The target, a mobilization protein from the Rhizobium/Agrobacterium group, offers a helical surface rich in leucine and bordered by arginines and other polar side chains. A binder has to cover the greasy part while accommodating the polar groups around it.

Target sequence: MGQRRERTIYLRVTTEEHAAIAQAAAQAKLTVVDFTRSVALSGAGAQPYYTDEDRLLLLCLREELRAEGCNLTRVLIALNRDGRFAEAPFKADLLKMQRVIAALCVELSARAKKITPQSRRD

Starting binder, a 70-residue minibinder: MSEKEYLIALVEFFKYLYAFLDALMKGEDAKEILEKALEALKIIIEITKGTPEGDFYRAVYEELEKFLKQ

A model of the two together, with the target as the first chain:
């Protein structure tokens, strides 16, 4: 495990505030606690806040990474077992991997820019 | 460096990238996970040095490193 969560912040909210936070969390597909922590950390400059649309795109990219990781593992197993592997399928898979990685970098950069520029103004 | 070393580093890189995105979507601190992904990527960059693939991986490294500095 990386960092452990060892501190608690207690917040009292009205019924209306709770409903608004819960609705926003549901739209972001997060628990109330996860949503509140994410927004607070973004406001503190610790990490970017991600909208529903952002999350759906990141979900797609995550699953593409999983699929490519599995494909790479199969190639590694074949190399270990046989001393060789099929080059043409590997090259095709490598190109797909590079596209997924590039898409991830574009999305991360775009989201960082949405949050960062105004926080530095005084 | 061998094809095996390249494949191992690629598997490691994708493993940590997956974990990184998973942590980001949960609103968790993902910096340590990204650091591990970047360590695997350094190995990939060295293996592919002097090729167009290496240029691509260096560009990826620079973009991901910016995320650590936020």
């Amino acid at each position: 495990m990386g960092q452990r969560r060892e501190r608690t912040i207690y917040l009292r909210v009205t019924t209306e505030e709770h409903a608004a936070i819960a609705q926003a969390a549901a739209q972001a597909k997060l628990t109330v606690v996860d949503f509140t922590r994410s927004v607070a950390l973004s406001g503190a400059g610790a990490q970017p806040y991600y909208t529903d649309e952002d999350r759906l795109l990141l979900l797609c990219l995550r699953e593409e990474l999983r699929a490519e990781g599995c494909n790479l593992t199969r190639v590694l197993i074949a190399l270990n077992r046989d001393g060789r592997f099929a080059e043409a399928p590997f090259k095709a898979d490598l190109l797909k991997m590079q596209r997924v990685i590039a898409a991830l970098c574009v999305e991360l950069s775009a989201r960082a820019k949405k949050i960062t520029p105004q926080s530095r103004r005084d | 460096m061998s094809e095996k070393e390249y494949l191992i580093a690629l598997v490691e890189f994708f493993k940590y990238l997956y974990a990184f995105l998973d942590a980001l979507m949960k609103g968790e601190d993902a910096k340590e996970i990204l650091e591990k992904a970047l360590e695997a990527l350094k190995i990939i960059i060295e293996i592919t040095k002097g090729t167009p693939e290496g240029d691509f991986y260096r560009a990826v490294y620079e973009e991901l490193e910016k995320f650590l500095k936020q």

Nothing here has been measured: every structure and every effect on binding is a prediction. Each design is made from the best one so far, the baseline, and compared with it. Binder residues go by position, while names like L72 belong to the target unless marked otherwise.

The first design changes V to F at position 11 and M to H at position 25, both in the binder's first helix. The valine rests on L72, while the methionine lies against L58, L59 and R62 and hydrogen-bonds to R55 through its backbone. Computed binding goes down sharply. No reliable pose emerges, so crowding by either ring is only a guess.

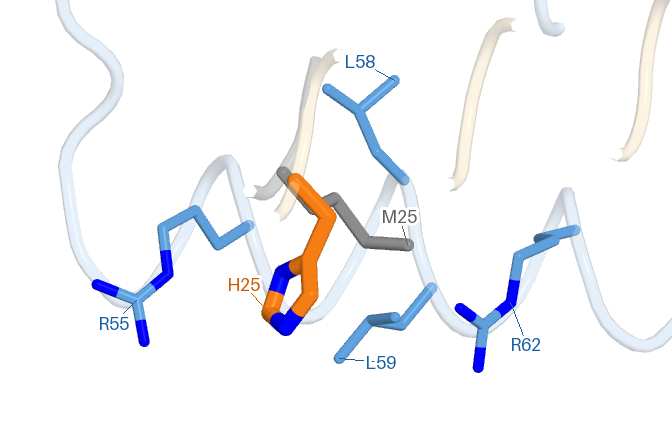
M to H at position 25 near target R55, L58, L59 and R62, with the old side chain gray, the new one orange and the target blue. Throughout, dashed lines are the polar contacts of just the one model drawn; a bond that most other predictions lack is treated as absent in the text.

Next come D to Y at loop position 29, which grazes Q3 and Q47, and E to D at position 53 in the third helix, which grazes Q98. Predicted affinity is higher, and this becomes the baseline. The tyrosine finds no steady partner here, but the aspartate hydrogen-bonds to Q98, perhaps because a shorter chain positions the carboxylate better. The backbone at position 25 also gains a bond to Y50.

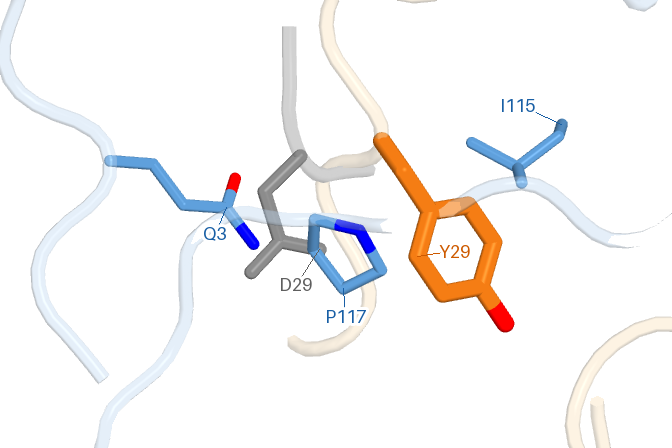
D to Y at position 29, with target Q3, I115 and P117.

E to W at loop position 28 replaces a salt-bridge partner of R5, and F to Y at position 67 alters a ring touching L108 and A112. Computed binding is essentially unchanged. The tryptophan settles on F35 and V39, possibly offsetting the lost charge pair, and the tyrosine keeps L108.

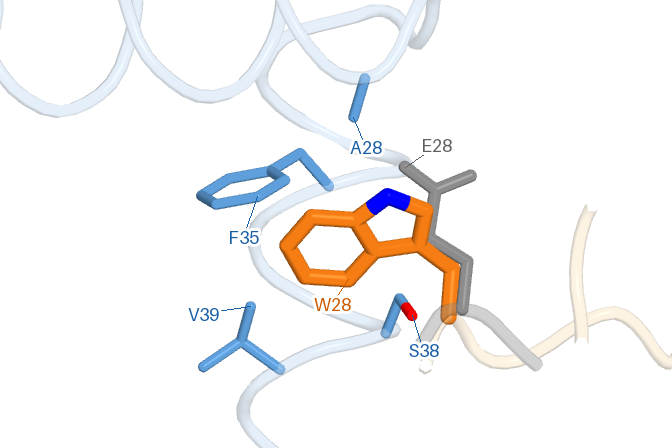
E to W at position 28, with target A28, F35, S38 and V39.

Another design pairs M to W at position 25, beside L58, L59 and R62, with V to G at position 60, which covers I101 and C105. It is predicted to bind far more weakly and has no dependable pose. Tryptophan may be too bulky, while glycine removes packing and tends to destabilize helices.

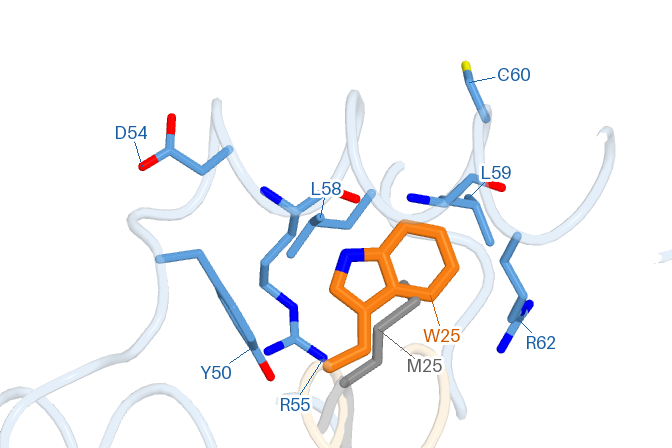
M to W at position 25, overlaid on the earlier pose with target R55, L58, L59 and R62.

L to I at position 7, nestled among V75, L76, F85 and F90, comes with M to I at position 25, on L58, L59 and R62. The pair is expected to enhance affinity and joins the baseline. Both isoleucines keep those partners, although the backbone bonds from position 25 to Y50 and R55 disappear. Stiffer, branched side chains may fit these patches at less cost in flexibility.

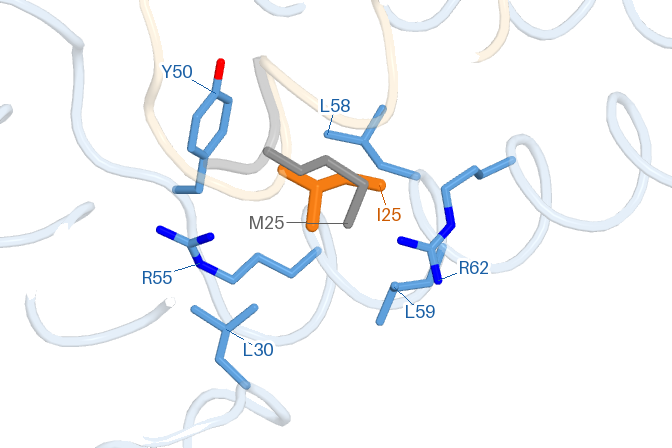
M to I at position 25, with target Y50, R55, L58, L59 and R62.

Now take I to T at position 8, which touches L76, and F to A at position 14, whose ring spans L65, E68, L72, M97 and I101. Computed binding goes up, so both edits are carried forward. The threonine only brushes L76, the alanine keeps just M97, and the leucine at position 10 trades L72 for L94. Lost contacts don't explain a gain, but removing the ring may let the helix seat more comfortably.

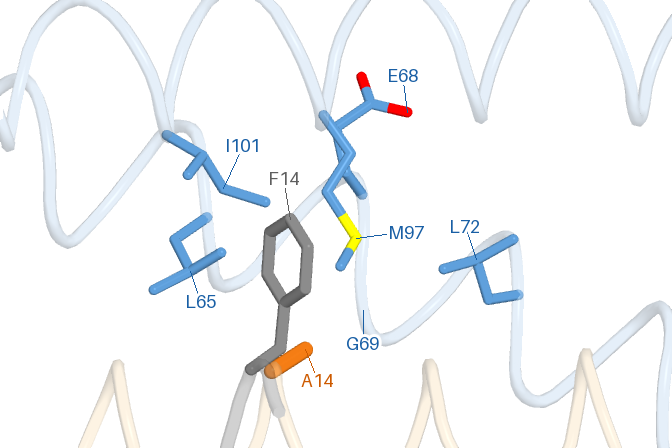
F to A at position 14, with target L65, E68, L72, M97 and I101.

L to F at position 10, which rests on F90 and L94, is combined with A to F at position 19, which has no steady partner. Predicted affinity is lower. The ring at 10 reaches L72, L94, M97 and I101, while the one at 19 finds nothing. Positions 14, 20 and 25 each lose a contact, suggesting that added bulk displaces the helix.

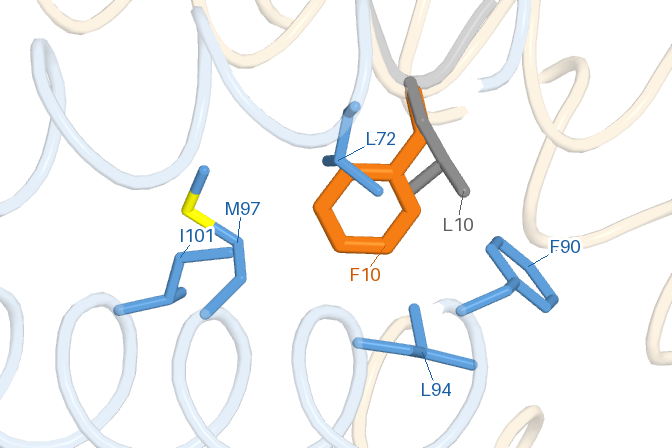
L to F at position 10, with target L72, F90, L94, M97 and I101.

S to D at position 2, clear of the target, accompanies L to Y at position 24, which skims Q47, Y50, L58 and L108. Predicted affinity holds level. The aspartate stays unengaged, and the tyrosine's new packing on L58, L108 and R111 brings no evident benefit.

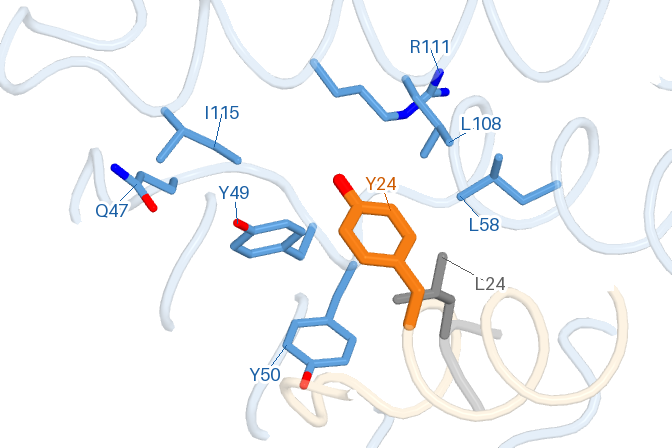
L to Y at position 24, with target Y50, L58, L108 and R111.

The next edits are E to A at position 3, which touches F85 near the like-charged E87, and L to Q at position 21, set against L61, R62 and L104. They are expected to reduce affinity greatly. The alanine just brushes L79, and the glutamine hydrogen-bonds to the L58 backbone. The binder shifts, losing contacts with F85, F90 and L108. Burying an amide among leucines is a plausible cause, though the edits aren't separated.

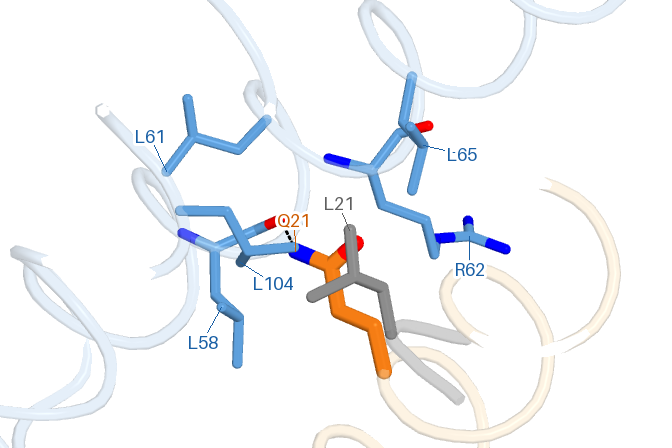
L to Q at position 21, with target L58, L61, R62, L65 and L104.

K to R at position 4, which lies on L79 and hydrogen-bonds to N80, is tried with Y to F at position 57, which hydrogen-bonds to Q98. Computed binding barely moves. Arginine does both of lysine's jobs, and the hydroxyl lost at 57 seems dispensable.

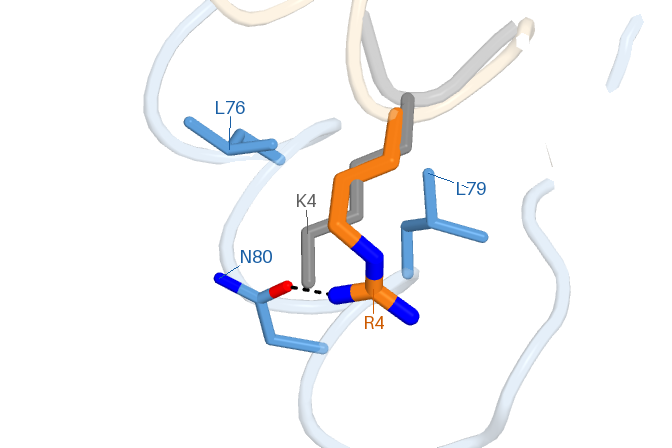
K to R at position 4, with target L76, L79 and N80.

L to V at position 10, over F90 and L94, is paired with E to N at position 28, the partner of R5. This design is predicted to bind more weakly. Valine keeps only L94, asparagine turns the salt bridge into a hydrogen bond, and positions 4, 7 and 20 lose packing. Valine may be too short to brace this end of the helix.

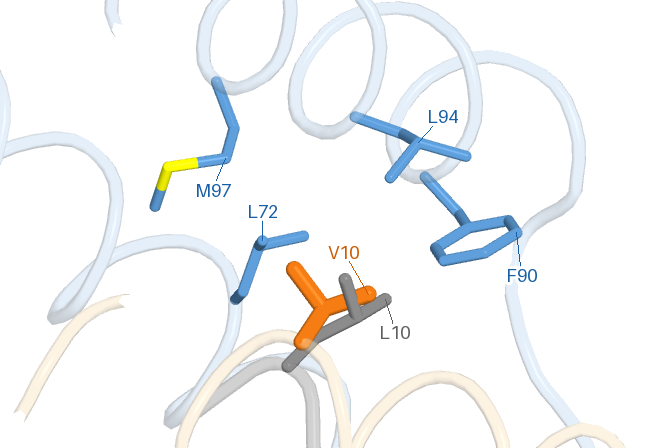
L to V at position 10, with target L72, F90, L94 and M97.

K to R at position 4, beside L79 and N80, returns with K to E at loop position 49, which has no lasting contact. Predicted affinity stays about the same. Arginine again keeps both partners, and the reversed charge at 49 remains out of contact.

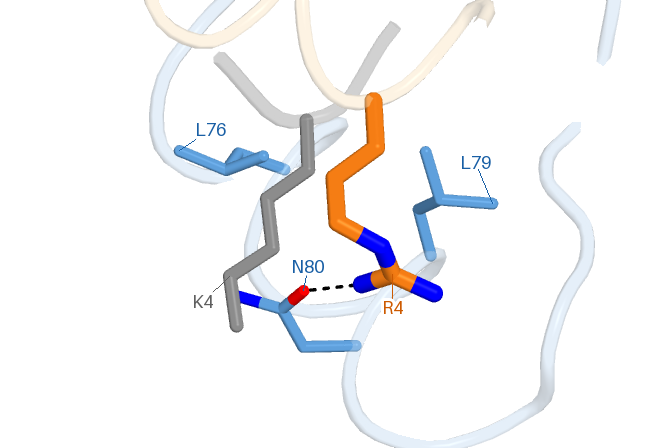
K to R at position 4, with target L76, L79 and N80.

V to I at position 11, on L72, goes with E to K at position 63, on C105. No real change in affinity is expected. Isoleucine adds T73 and L76 and lysine keeps C105, but positions 7 and 10 give up F85, F90 and L94, so gains and losses may cancel.

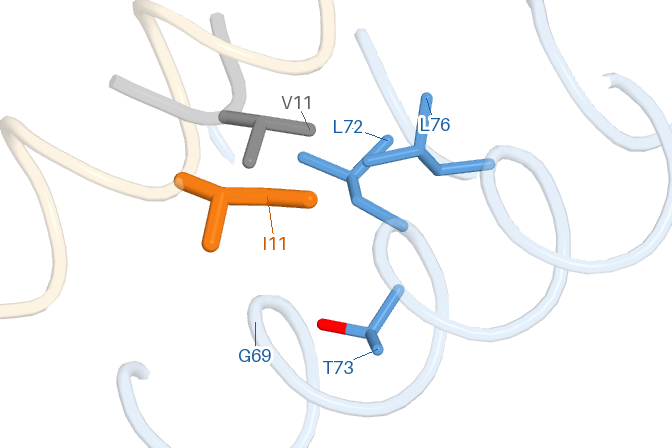
V to I at position 11, with target G69, L72, T73 and L76.

E to I at position 28, the R5 partner, is combined with E to D at position 32, unengaged in the second helix. Computed binding stays level. The isoleucine lands on F35 and the aspartate sits near the like-charged D34. As with tryptophan, nonpolar contact seems able to replace the salt bridge.

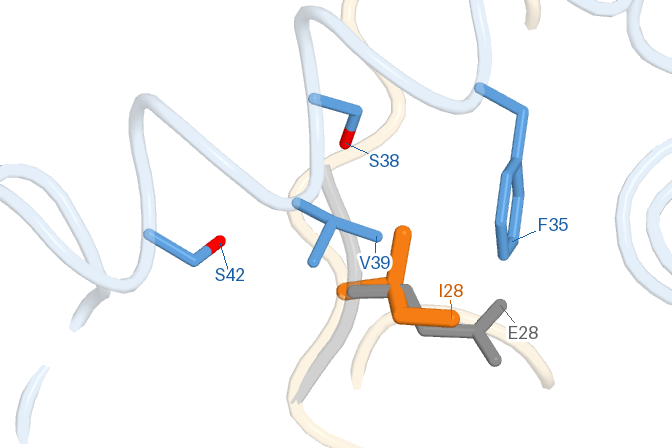
E to I at position 28, with target F35, S38, V39 and S42.

Y to F at position 18, which lies along R62 and R66 and hydrogen-bonds to the latter, also comes with E to D at the unengaged position 32. Predicted affinity is much the same. The ring keeps both arginines and adds L65, so it probably matters more than the hydroxyl. The aspartate has no steady partner.

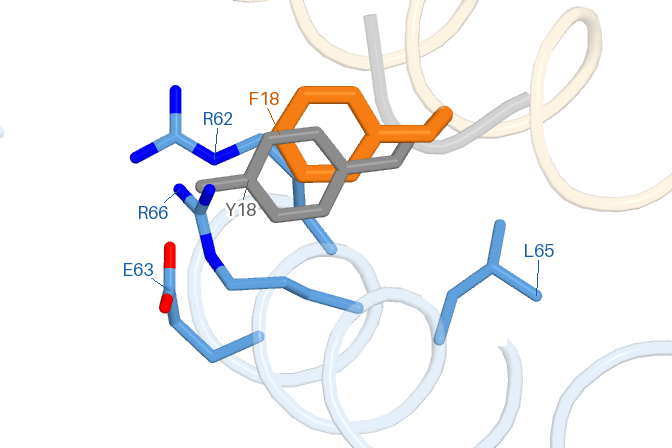
Y to F at position 18, with target R62, E63, L65 and R66.

A to F at position 14, which touches M97, is joined by V to I at position 60, on I101 and C105. Computed binding goes down. The restored ring reaches L65, E68, G69, L72, M97 and I101, while isoleucine keeps valine's partners. Both comparisons at position 14 favor alanine, hinting that the ring crowds the interface, though a second edit is present each time.

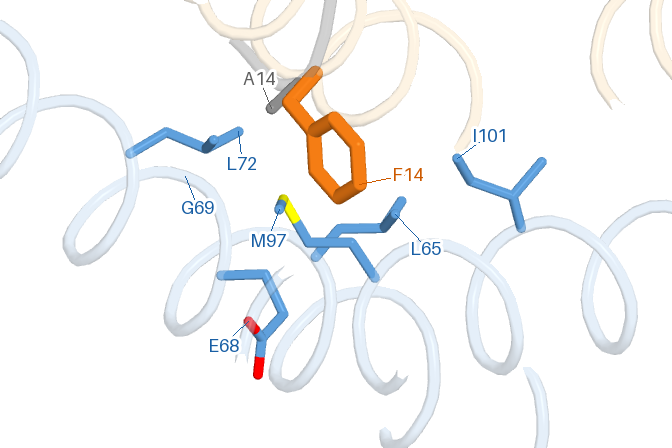
A to F at position 14, with target L65, E68, G69, L72, M97 and I101.

The best design overall carries binder residues I7, T8, A14, I25, Y29 and D53. It has a confidently modelled interface and is predicted to bind far more tightly than the start.

Final binder: MSEKEYITALVEFAKYLYAFLDALIKGEYAKEILEKALEALKIIIEITKGTPDGDFYRAVYEELEKFLKQ

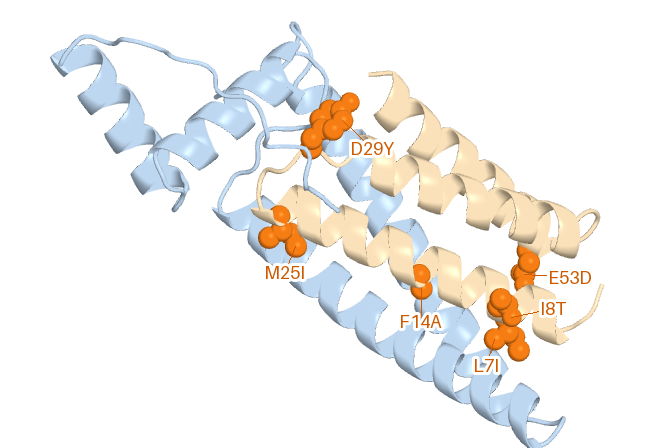
The final complex, with the target pale blue, the binder pale orange and the changed side chains as orange spheres.

For this target, the predictions favor a first helix lined with medium-sized aliphatic side chains: isoleucine at 7 against V75, L76, F85 and F90, leucine at 10 on F90 and L94, valine or isoleucine at 11, leucine at 21 beside L61 and L104, and isoleucine at 25 on L58 and L59. They favor a small residue at 14 and accept either tyrosine or phenylalanine at 18. The third helix covers I101 and C105 with valine at 60 and reaches Q98 with aspartate at 53. Position 4 takes either lysine or arginine, and 28 either glutamate or a large nonpolar residue.

With the caution that every edit was tested in a pair, the predictions argue against rings at 10, 11, 14 and 25, a shorter side chain at 10, a polar one at 21 and glycine at 60. Fit appears to matter more here than touching as much of the target as possible.